Researcher: This site offers an exposed strand edge, with backbone groups available for hydrogen bonding and a mixture of greasy and charged side chains around it. A binder has to accommodate all of these at once. The target is a FeoA family protein from Methanolacinia.

Target sequence: MVLKKLCDLSAGEKGKISEFSGYQNESECMGLYPGMMIEVLTRDSSKGPCIIKTESGRMEIVMKREIASHMQVEKD

Starting minibinder, 85 residues: GSEEEARRTILELLREIKRLARERGAPVTIELAEFKPSNNSVLAVEAKDEELRKEVSEILKEIAKNIDKVPGESLKEIVEEVYSQ

Modelled complex:
């Protein structure tokens, strides 16, 4: 088990959202909750935005780094 | 400038997502969430149709290359414009 910020995951990595250090209400309004599995689909650069896929597979989210830096992910 | 070019690119890419959904007869939802107080945003696209979703994924990669150049307020205006037609 490894804890990382979402902004530090590489393309293809999966993990479970463990907690938020900010933007929790906004993230939950978008359907992102602790305990949810997500997968990073792409990263343009280590400092740029990422695209994630939710566990249903139906929603893809373009997320700026600042937002992703406030989501902690439990990576296997 | 660079921000104006990025705004135009994102607008055209979102319009392309809507056109593809219409052509396939498959629903797509584009949502923006504003994250206060930082003037940040998250752009989410839901497509239940698997084939549409694959095309949308490629378009989102291009949007991601430009999104840091556009403030959240401008992204909100762009999404509103896409839906105002």
């Amino acid at each position: 088990m490894v804890l990382k910020k979402l902004c530090d995951l590489s393309a293809g990595e999966k993990g479970k959202i463990s907690e938020f250090s900010g933007y929790q209400n906004e993230s939950e309004c978008m359907g992102l909750y602790p305990g949810m599995m997500i997968e990073v689909l792409t990263r343009d650069s280590s400092k740029g935005p990422c695209i994630i896929k939710t566990e249903s597979g139906r929603m893809e989210i373009v997320m700026k780094r600042e937002i992703a830096s406030h989501m902690q992910v439990e990576k296997d | 400038g660079s921000e104006e070019e990025a705004r135009r690119t994102i607008l055209e890419l979102l319009r392309e997502i809507k056109r593809l959904a219409r052509e396939r007869g498959a629903p797509v939802t584009i949502e923006l969430a504003e994250f206060k107080p930082s003037n940040n945003s998250v752009l989410a696209v839901e497509a239940k149709d698997e084939e549409l979703r694959k095309e949308v994924s490629e378009i989102l990669k291009e949007i991601a290359k430009n999104i840091d150049k556009v403030p959240g307020e401008s992204l909100k205006e762009i999404v509103e414009e896409v839906y105002s037609q």

How do they meet?

Modeller: The binder's second strand pairs with the target backbone at Glu60 and Val62, flanked by the binder's first strand and second helix. All structures here are predicted, and the binding outcomes are computed from their interfaces rather than measured. Each step changes the parent, meaning the best binder so far.

Researcher: What does Lys48Glu do, in the loop after the second strand?

Modeller: Lys48 rests against target Arg58, putting like charges together. The change is predicted to be neutral, so the parent stays. Glutamate forms a salt bridge with that arginine, but water may compete well enough to cancel the benefit.

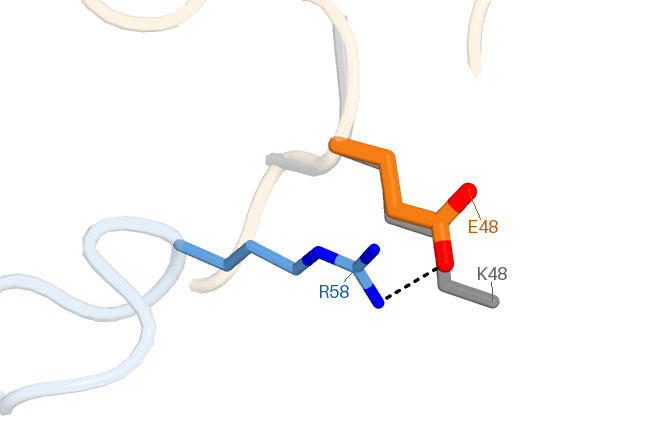
Lys48Glu beside target Arg58, with the old side chain gray, the new one orange and the target blue. Throughout, dashed lines are the polar contacts of just the one model drawn; the text counts only contacts that most of the models share.

Researcher: And Ala64Leu, on the second helix?

Modeller: Ala64 touches target Ile51. The result is a large predicted gain, and this becomes the parent. Leucine reaches target Thr42, Arg43, Asp44, Pro49 and Cys50 as well as Ile51, probably filling space that a methyl group leaves empty. Contacts also shift around target Tyr23 and Glu26.

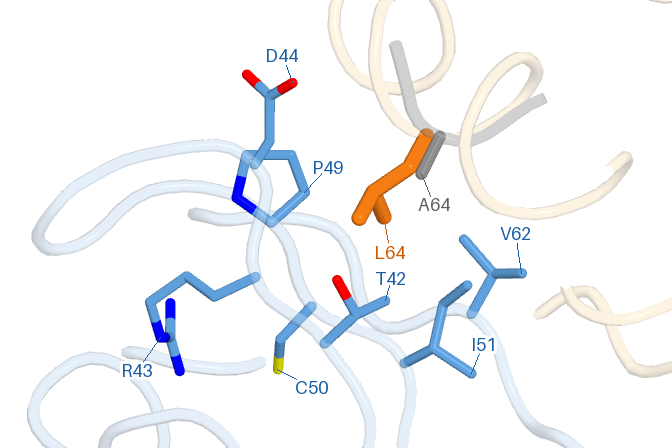
Ala64Leu among target Thr42, Arg43, Asp44, Pro49, Cys50, Ile51 and Val62.

Researcher: What about Arg53Ile+Lys61Ile, on the same helix?

Modeller: Arg53 hydrogen-bonds to the backbone of target Gly57 and lies against target Arg58, while Lys61 meets target Thr42. The pair is predicted to be deleterious and is dropped. Ile53 contacts target Glu60 instead, and Ile61 only grazes target Thr42 and Ile51. Beta-branched residues may suit this helix poorly, but neither change can be singled out.

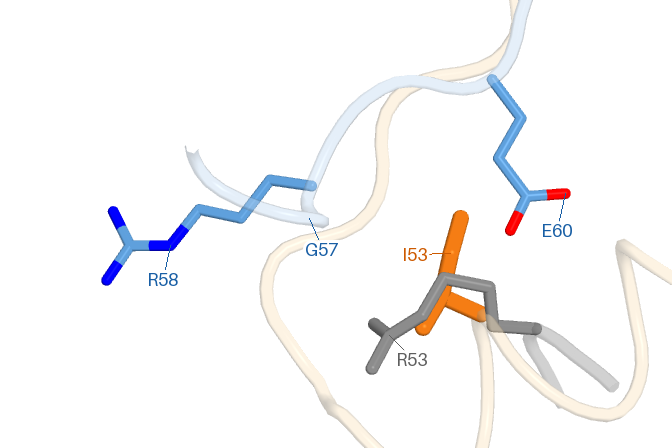
Arg53Ile with target Gly57, Arg58 and Glu60.

Researcher: How does Glu34Met+Val70Arg fare?

Modeller: Glu34, on the first strand, brushes target Glu26, and the backbone of loop residue Val70 hydrogen-bonds to target Lys64. This step is predicted to diminish binding and is set aside. Both contacts persist, but binder Asn40 loses its hydrogen bond to target Lys64, among other shifts. Arginine might repel that lysine, though its effect is not isolated.

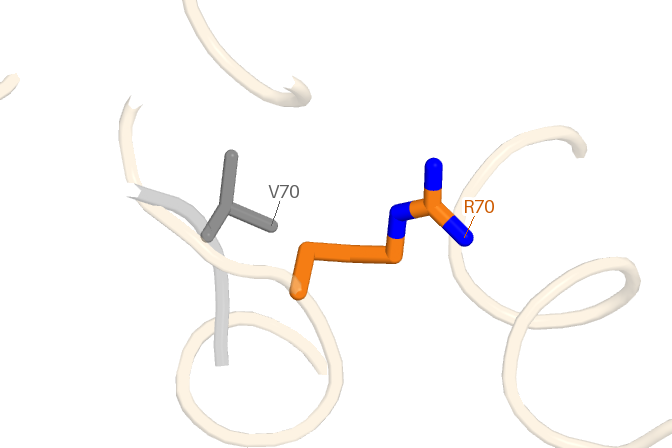
Val70Arg, with no target residue near enough to draw.

Researcher: What happens with Ser41Ala, in the pairing strand?

Modeller: Ser41 has only glancing contact with target Lys64 and Ile67. Alanine is predicted to be beneficial and is carried forward alongside Leu64. Its contacts are just as faint, so they do not explain the gain.

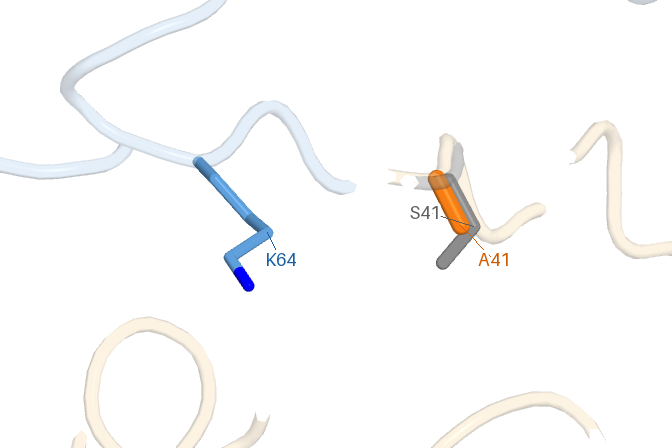
Ser41Ala near target Lys64.

Researcher: And Glu31Arg+Phe35His, both on the first strand?

Modeller: Glu31 sits against target Met30, and Phe35 against target Asn25 and Glu26. Together the changes are predicted to boost binding, and both enter the parent. Arg31 keeps the methionine contact, while His35 meets target Tyr23 and Glu26. Binder Ser38 switches its hydrogen bond from target Glu26 to Tyr23, and binder Ala33 leaves target Met30. A less negative strand may suit the neighbourhood of target Glu26, but the credit belongs to the pair.

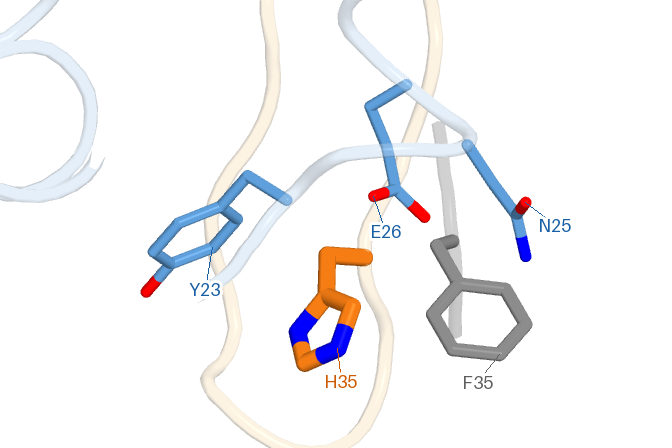
Phe35His with target Tyr23, Asn25 and Glu26.

Researcher: What does Asp68Glu do on the second helix?

Modeller: Asp68 touches target Pro49 and hydrogen-bonds to the backbone of target Arg65. The predicted effect is neutral, so aspartate stays. Glutamate preserves both interactions and also reaches target Lys64, suggesting that either acid can do the job.

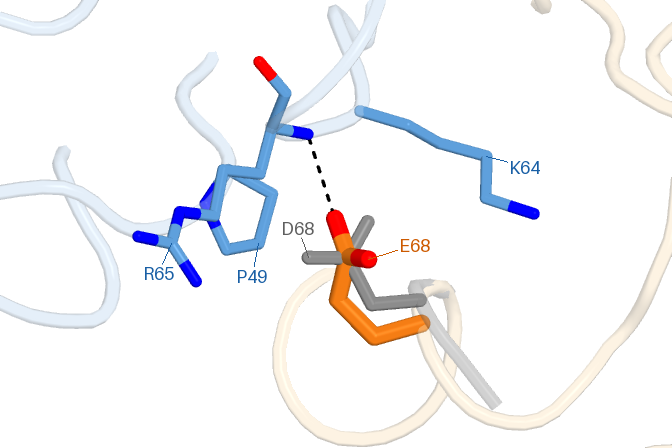
Asp68Glu beside target Pro49, Lys64 and Arg65.

Researcher: How about Glu34Trp?

Modeller: Glu34 scarcely reaches target Glu26. Predicted binding is about the same, and the parent stands. Tryptophan makes no closer contact, so its bulk probably points away from the interface.

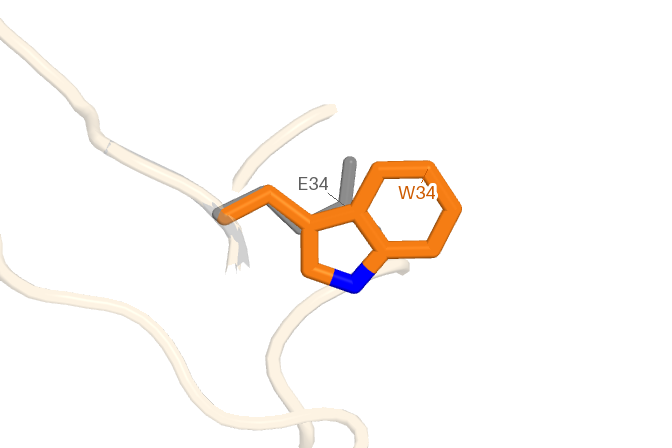
Glu34Trp, with no target residue within drawing range.

Researcher: What follows from Arg53His?

Modeller: Arg53 lies along target Gly57 and Arg58, bonding to the glycine's backbone. The change is predicted to be neutral and is not kept. Histidine touches target Arg58 and Glu60 and hydrogen-bonds to the latter, perhaps trading one interaction for a comparable one.

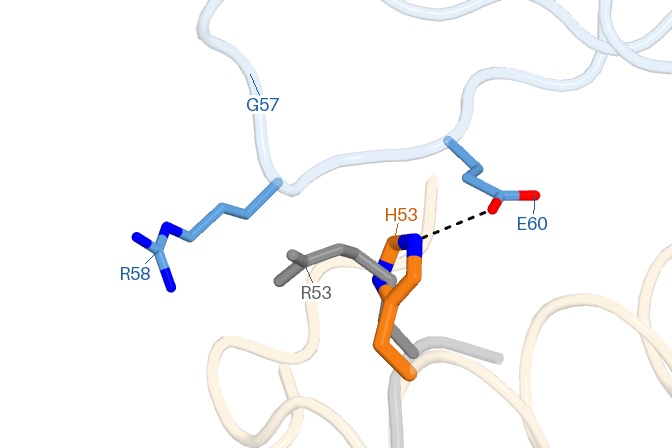
Arg53His with target Gly57, Arg58 and Glu60.

Researcher: And Arg53Met, replacing the same arginine beside target Gly57 and Arg58?

Modeller: There is no clear predicted gain or loss, so arginine remains. Methionine leans on target Arg58 and Glu60 without a hydrogen bond, which suggests that the bond to target Gly57 is dispensable.

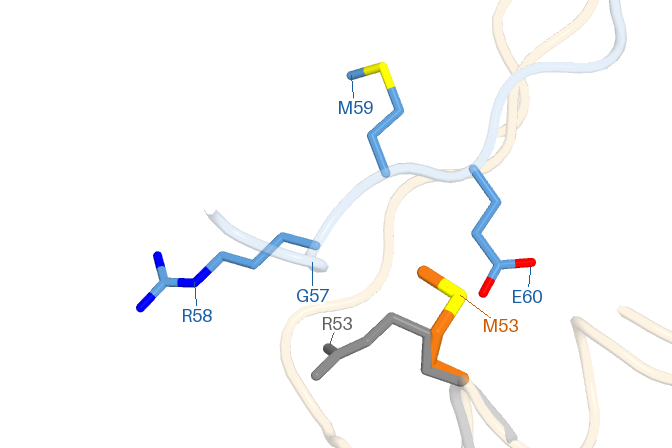
Arg53Met alongside target Gly57, Arg58, Met59 and Glu60.

Researcher: What about Arg31Tyr, back on the first strand?

Modeller: Arg31 contacts target Met30. Tyrosine is predicted to be neutral and is not adopted. It retains that contact and adds target Met59, so a positive charge does not appear essential here.

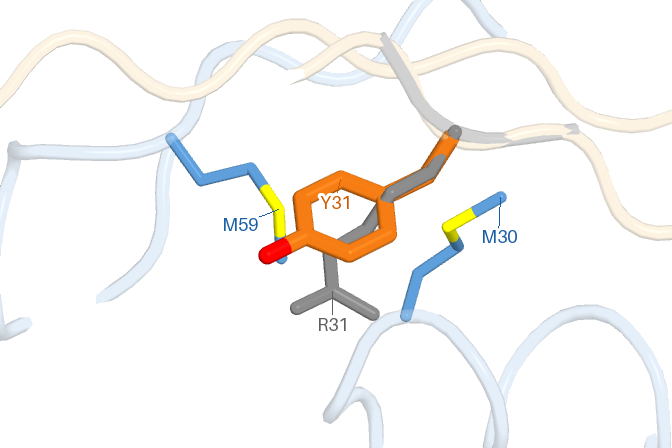
Arg31Tyr near target Met30 and Met59.

Researcher: How does Leu60Arg turn out, on the second helix?

Modeller: Leu60 lightly touches target Ile51, Glu60 and Val62. The step gives a predicted loss, and leucine is retained. Arginine presses against target Ile51 and forms a salt bridge with target Glu60, but binder Ser57 loses its hydrogen bond to that glutamate and binder Leu64 loses target Asp44. Fitting a long, charged side chain into this partly greasy spot may cost more than the bridge returns.

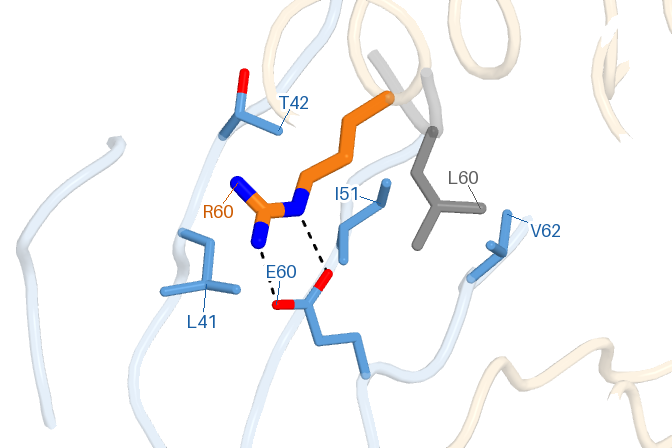
Leu60Arg among target Leu41, Thr42, Ile51, Glu60 and Val62.

Researcher: And Lys61Arg+Val70Glu?

Modeller: Lys61 rests on target Thr42, and the Val70 backbone bonds to target Lys64. The combination is predicted to diminish binding and is discarded. Arg61 hydrogen-bonds to the backbone of target Asp44 and Pro49 and contacts target Pro49, Ile51 and Val62, while Glu70 has no persistent partner. Losing the loop's hydrogen bond may outweigh the new contacts, although the two effects cannot be separated.

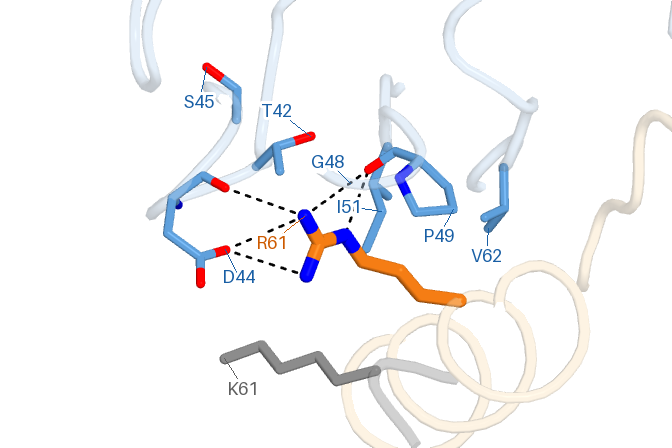
Lys61Arg, with the old binder overlaid on the new pose, near target Thr42, Asp44, Pro49, Ile51 and Val62.

Researcher: What does Ala47Val do, just past the pairing strand?

Modeller: Ala47 shares a backbone hydrogen bond with target Arg58. The outcome is predicted to be neutral, leaving alanine in place. Valine makes the same bond, as one might expect when only main-chain atoms take part.

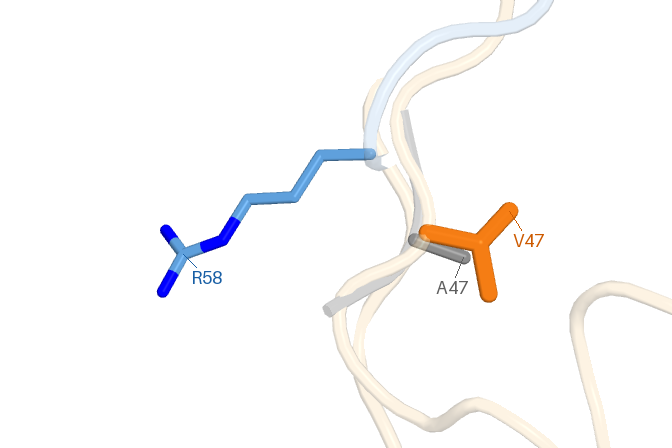
Ala47Val beside target Arg58.

Researcher: And Lys76Glu, on the third helix?

Modeller: Lys76 has no lasting contact with the target. Predicted binding holds level, and the parent is unchanged. Glutamate finds no partner either, so the reversed charge is probably too remote to matter.

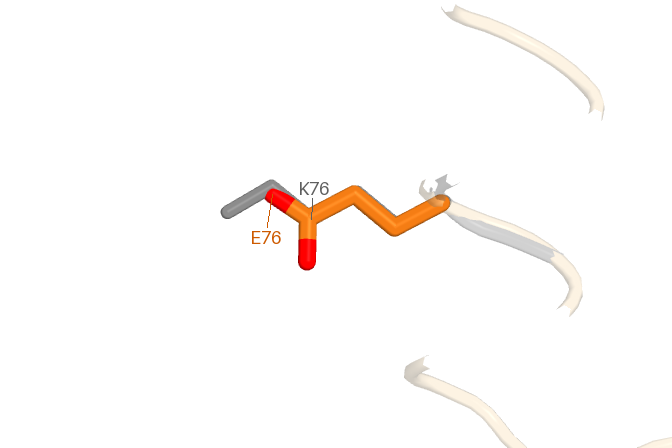
Lys76Glu, with no target residue close enough to show.

Researcher: What comes of Glu34Leu?

Modeller: Glu34 only skims target Glu26. Leucine is predicted to be neutral and is not carried forward. Like tryptophan, it remains at the fringe, apparently with little target surface to cover.

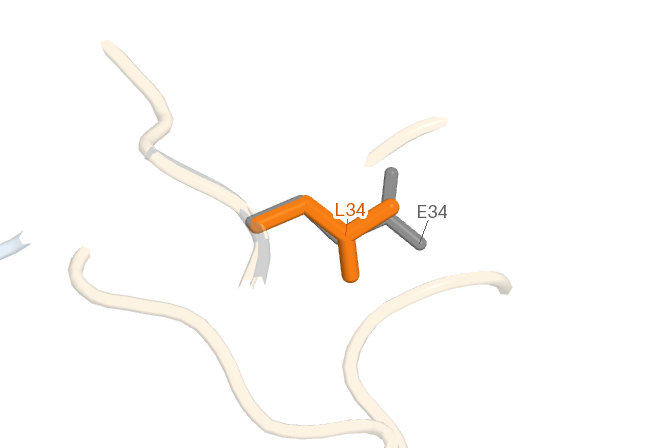
Glu34Leu, with no target residue in range.

Researcher: How about its neighbour, Ala33Lys?

Modeller: Ala33 sits against target Glu26 and Cys29. The change makes little predicted difference, so alanine stays. Lysine touches the same residues without forming a salt bridge, and its charged tip may simply remain in water.

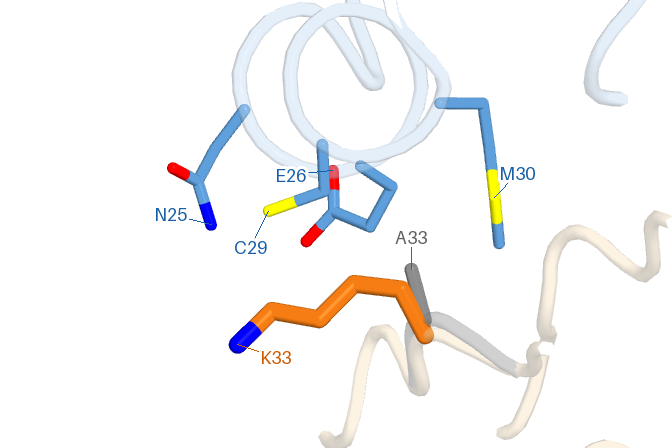
Ala33Lys with target Asn25, Glu26, Cys29 and Met30.

Researcher: What does Arg53Phe give?

Modeller: The parent's arginine contacts target Gly57 and Arg58, with its hydrogen bond to the glycine. Phenylalanine is predicted to be neutral and is left out. Its ring lies against target Arg58 and Glu60, much as methionine does, suggesting that several shapes serve equally well.

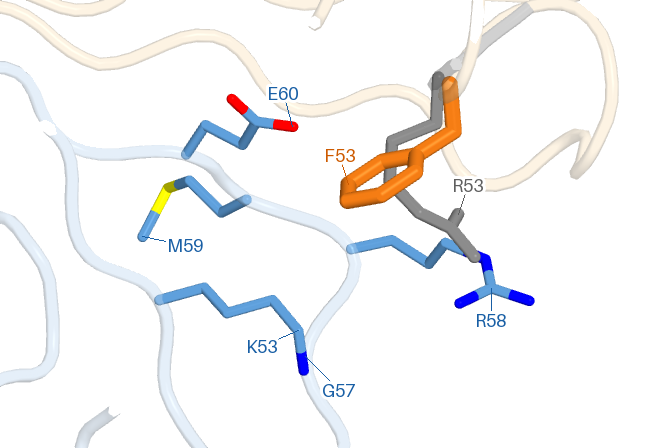
Arg53Phe near target Lys53, Gly57, Arg58, Met59 and Glu60.

Researcher: And Leu64Tyr?

Modeller: Leu64 nestles among target Thr42, Arg43, Asp44, Pro49, Cys50 and Ile51. Tyrosine is predicted to be deleterious, so leucine stays. The ring occupies the same patch and adds hydrogen bonds to the backbone and side chain of target Asp44. Elsewhere, however, binder Asn40 loses target Ile67 and binder Ala33 loses target Cys29. The larger side chain may nudge the binder out of its preferred seating.

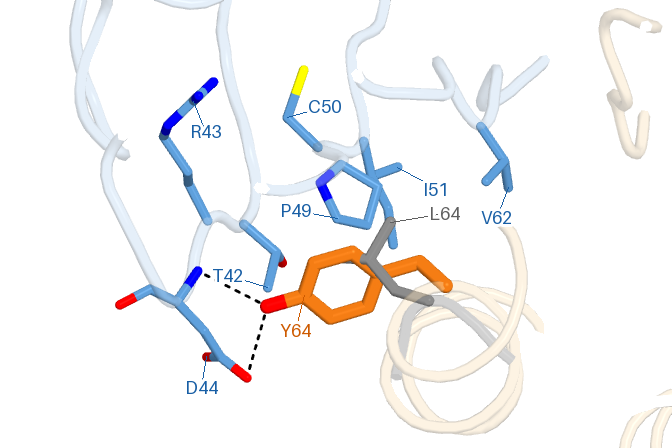
Leu64Tyr among target Thr42, Arg43, Asp44, Pro49, Cys50, Ile51 and Val62.

Researcher: Which design is best overall?

Modeller: The one carrying Glu31Arg+Phe35His+Ser41Ala+Ala64Leu. It shows a large predicted gain over the start, and its interface is modelled with confidence.

Final sequence: GSEEEARRTILELLREIKRLARERGAPVTIRLAEHKPSNNAVLAVEAKDEELRKEVSEILKEILKNIDKVPGESLKEIVEEVYSQ

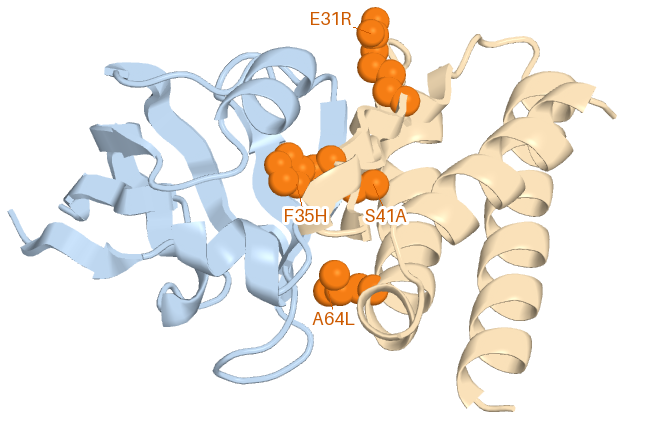
The final complex, with the target pale blue, the binder pale orange and the side chains that differ from the start as orange spheres.

Researcher: What does this target want from a binder?

Modeller: The predictions favor backbone pairing supported by well-sized nonpolar side chains. Binder Leu43, Val45 and Ala47 bond to the backbone of target Val62, Glu60 and Arg58, while binder Val42 and Ala44 cover the greasy surface around target Met30. The clearest preference is at binder position 64, where leucine suits the patch by target Pro49 and Ile51 better than either small alanine or bulky tyrosine.

They also favor alanine at binder position 41, and Arg31 with His35 as a pair, though tyrosine serves as well at 31. The best model keeps hydrogen bonds from binder Ser57 to target Glu60, and from binder Asn40 and the Val70 backbone to target Lys64. Binder position 53 accepts arginine, histidine, methionine or phenylalanine, and 68 accepts either acid. The single changes at 33, 34, 47, 48 and 76 make little predicted difference.

The predictions argue against arginine at binder position 60 and tyrosine at 64. They suggest caution at 61 and 70, where the losses come only from paired changes. An added salt bridge or hydrogen bond is no assurance of a predicted gain here, especially when existing contacts give way to make room for it.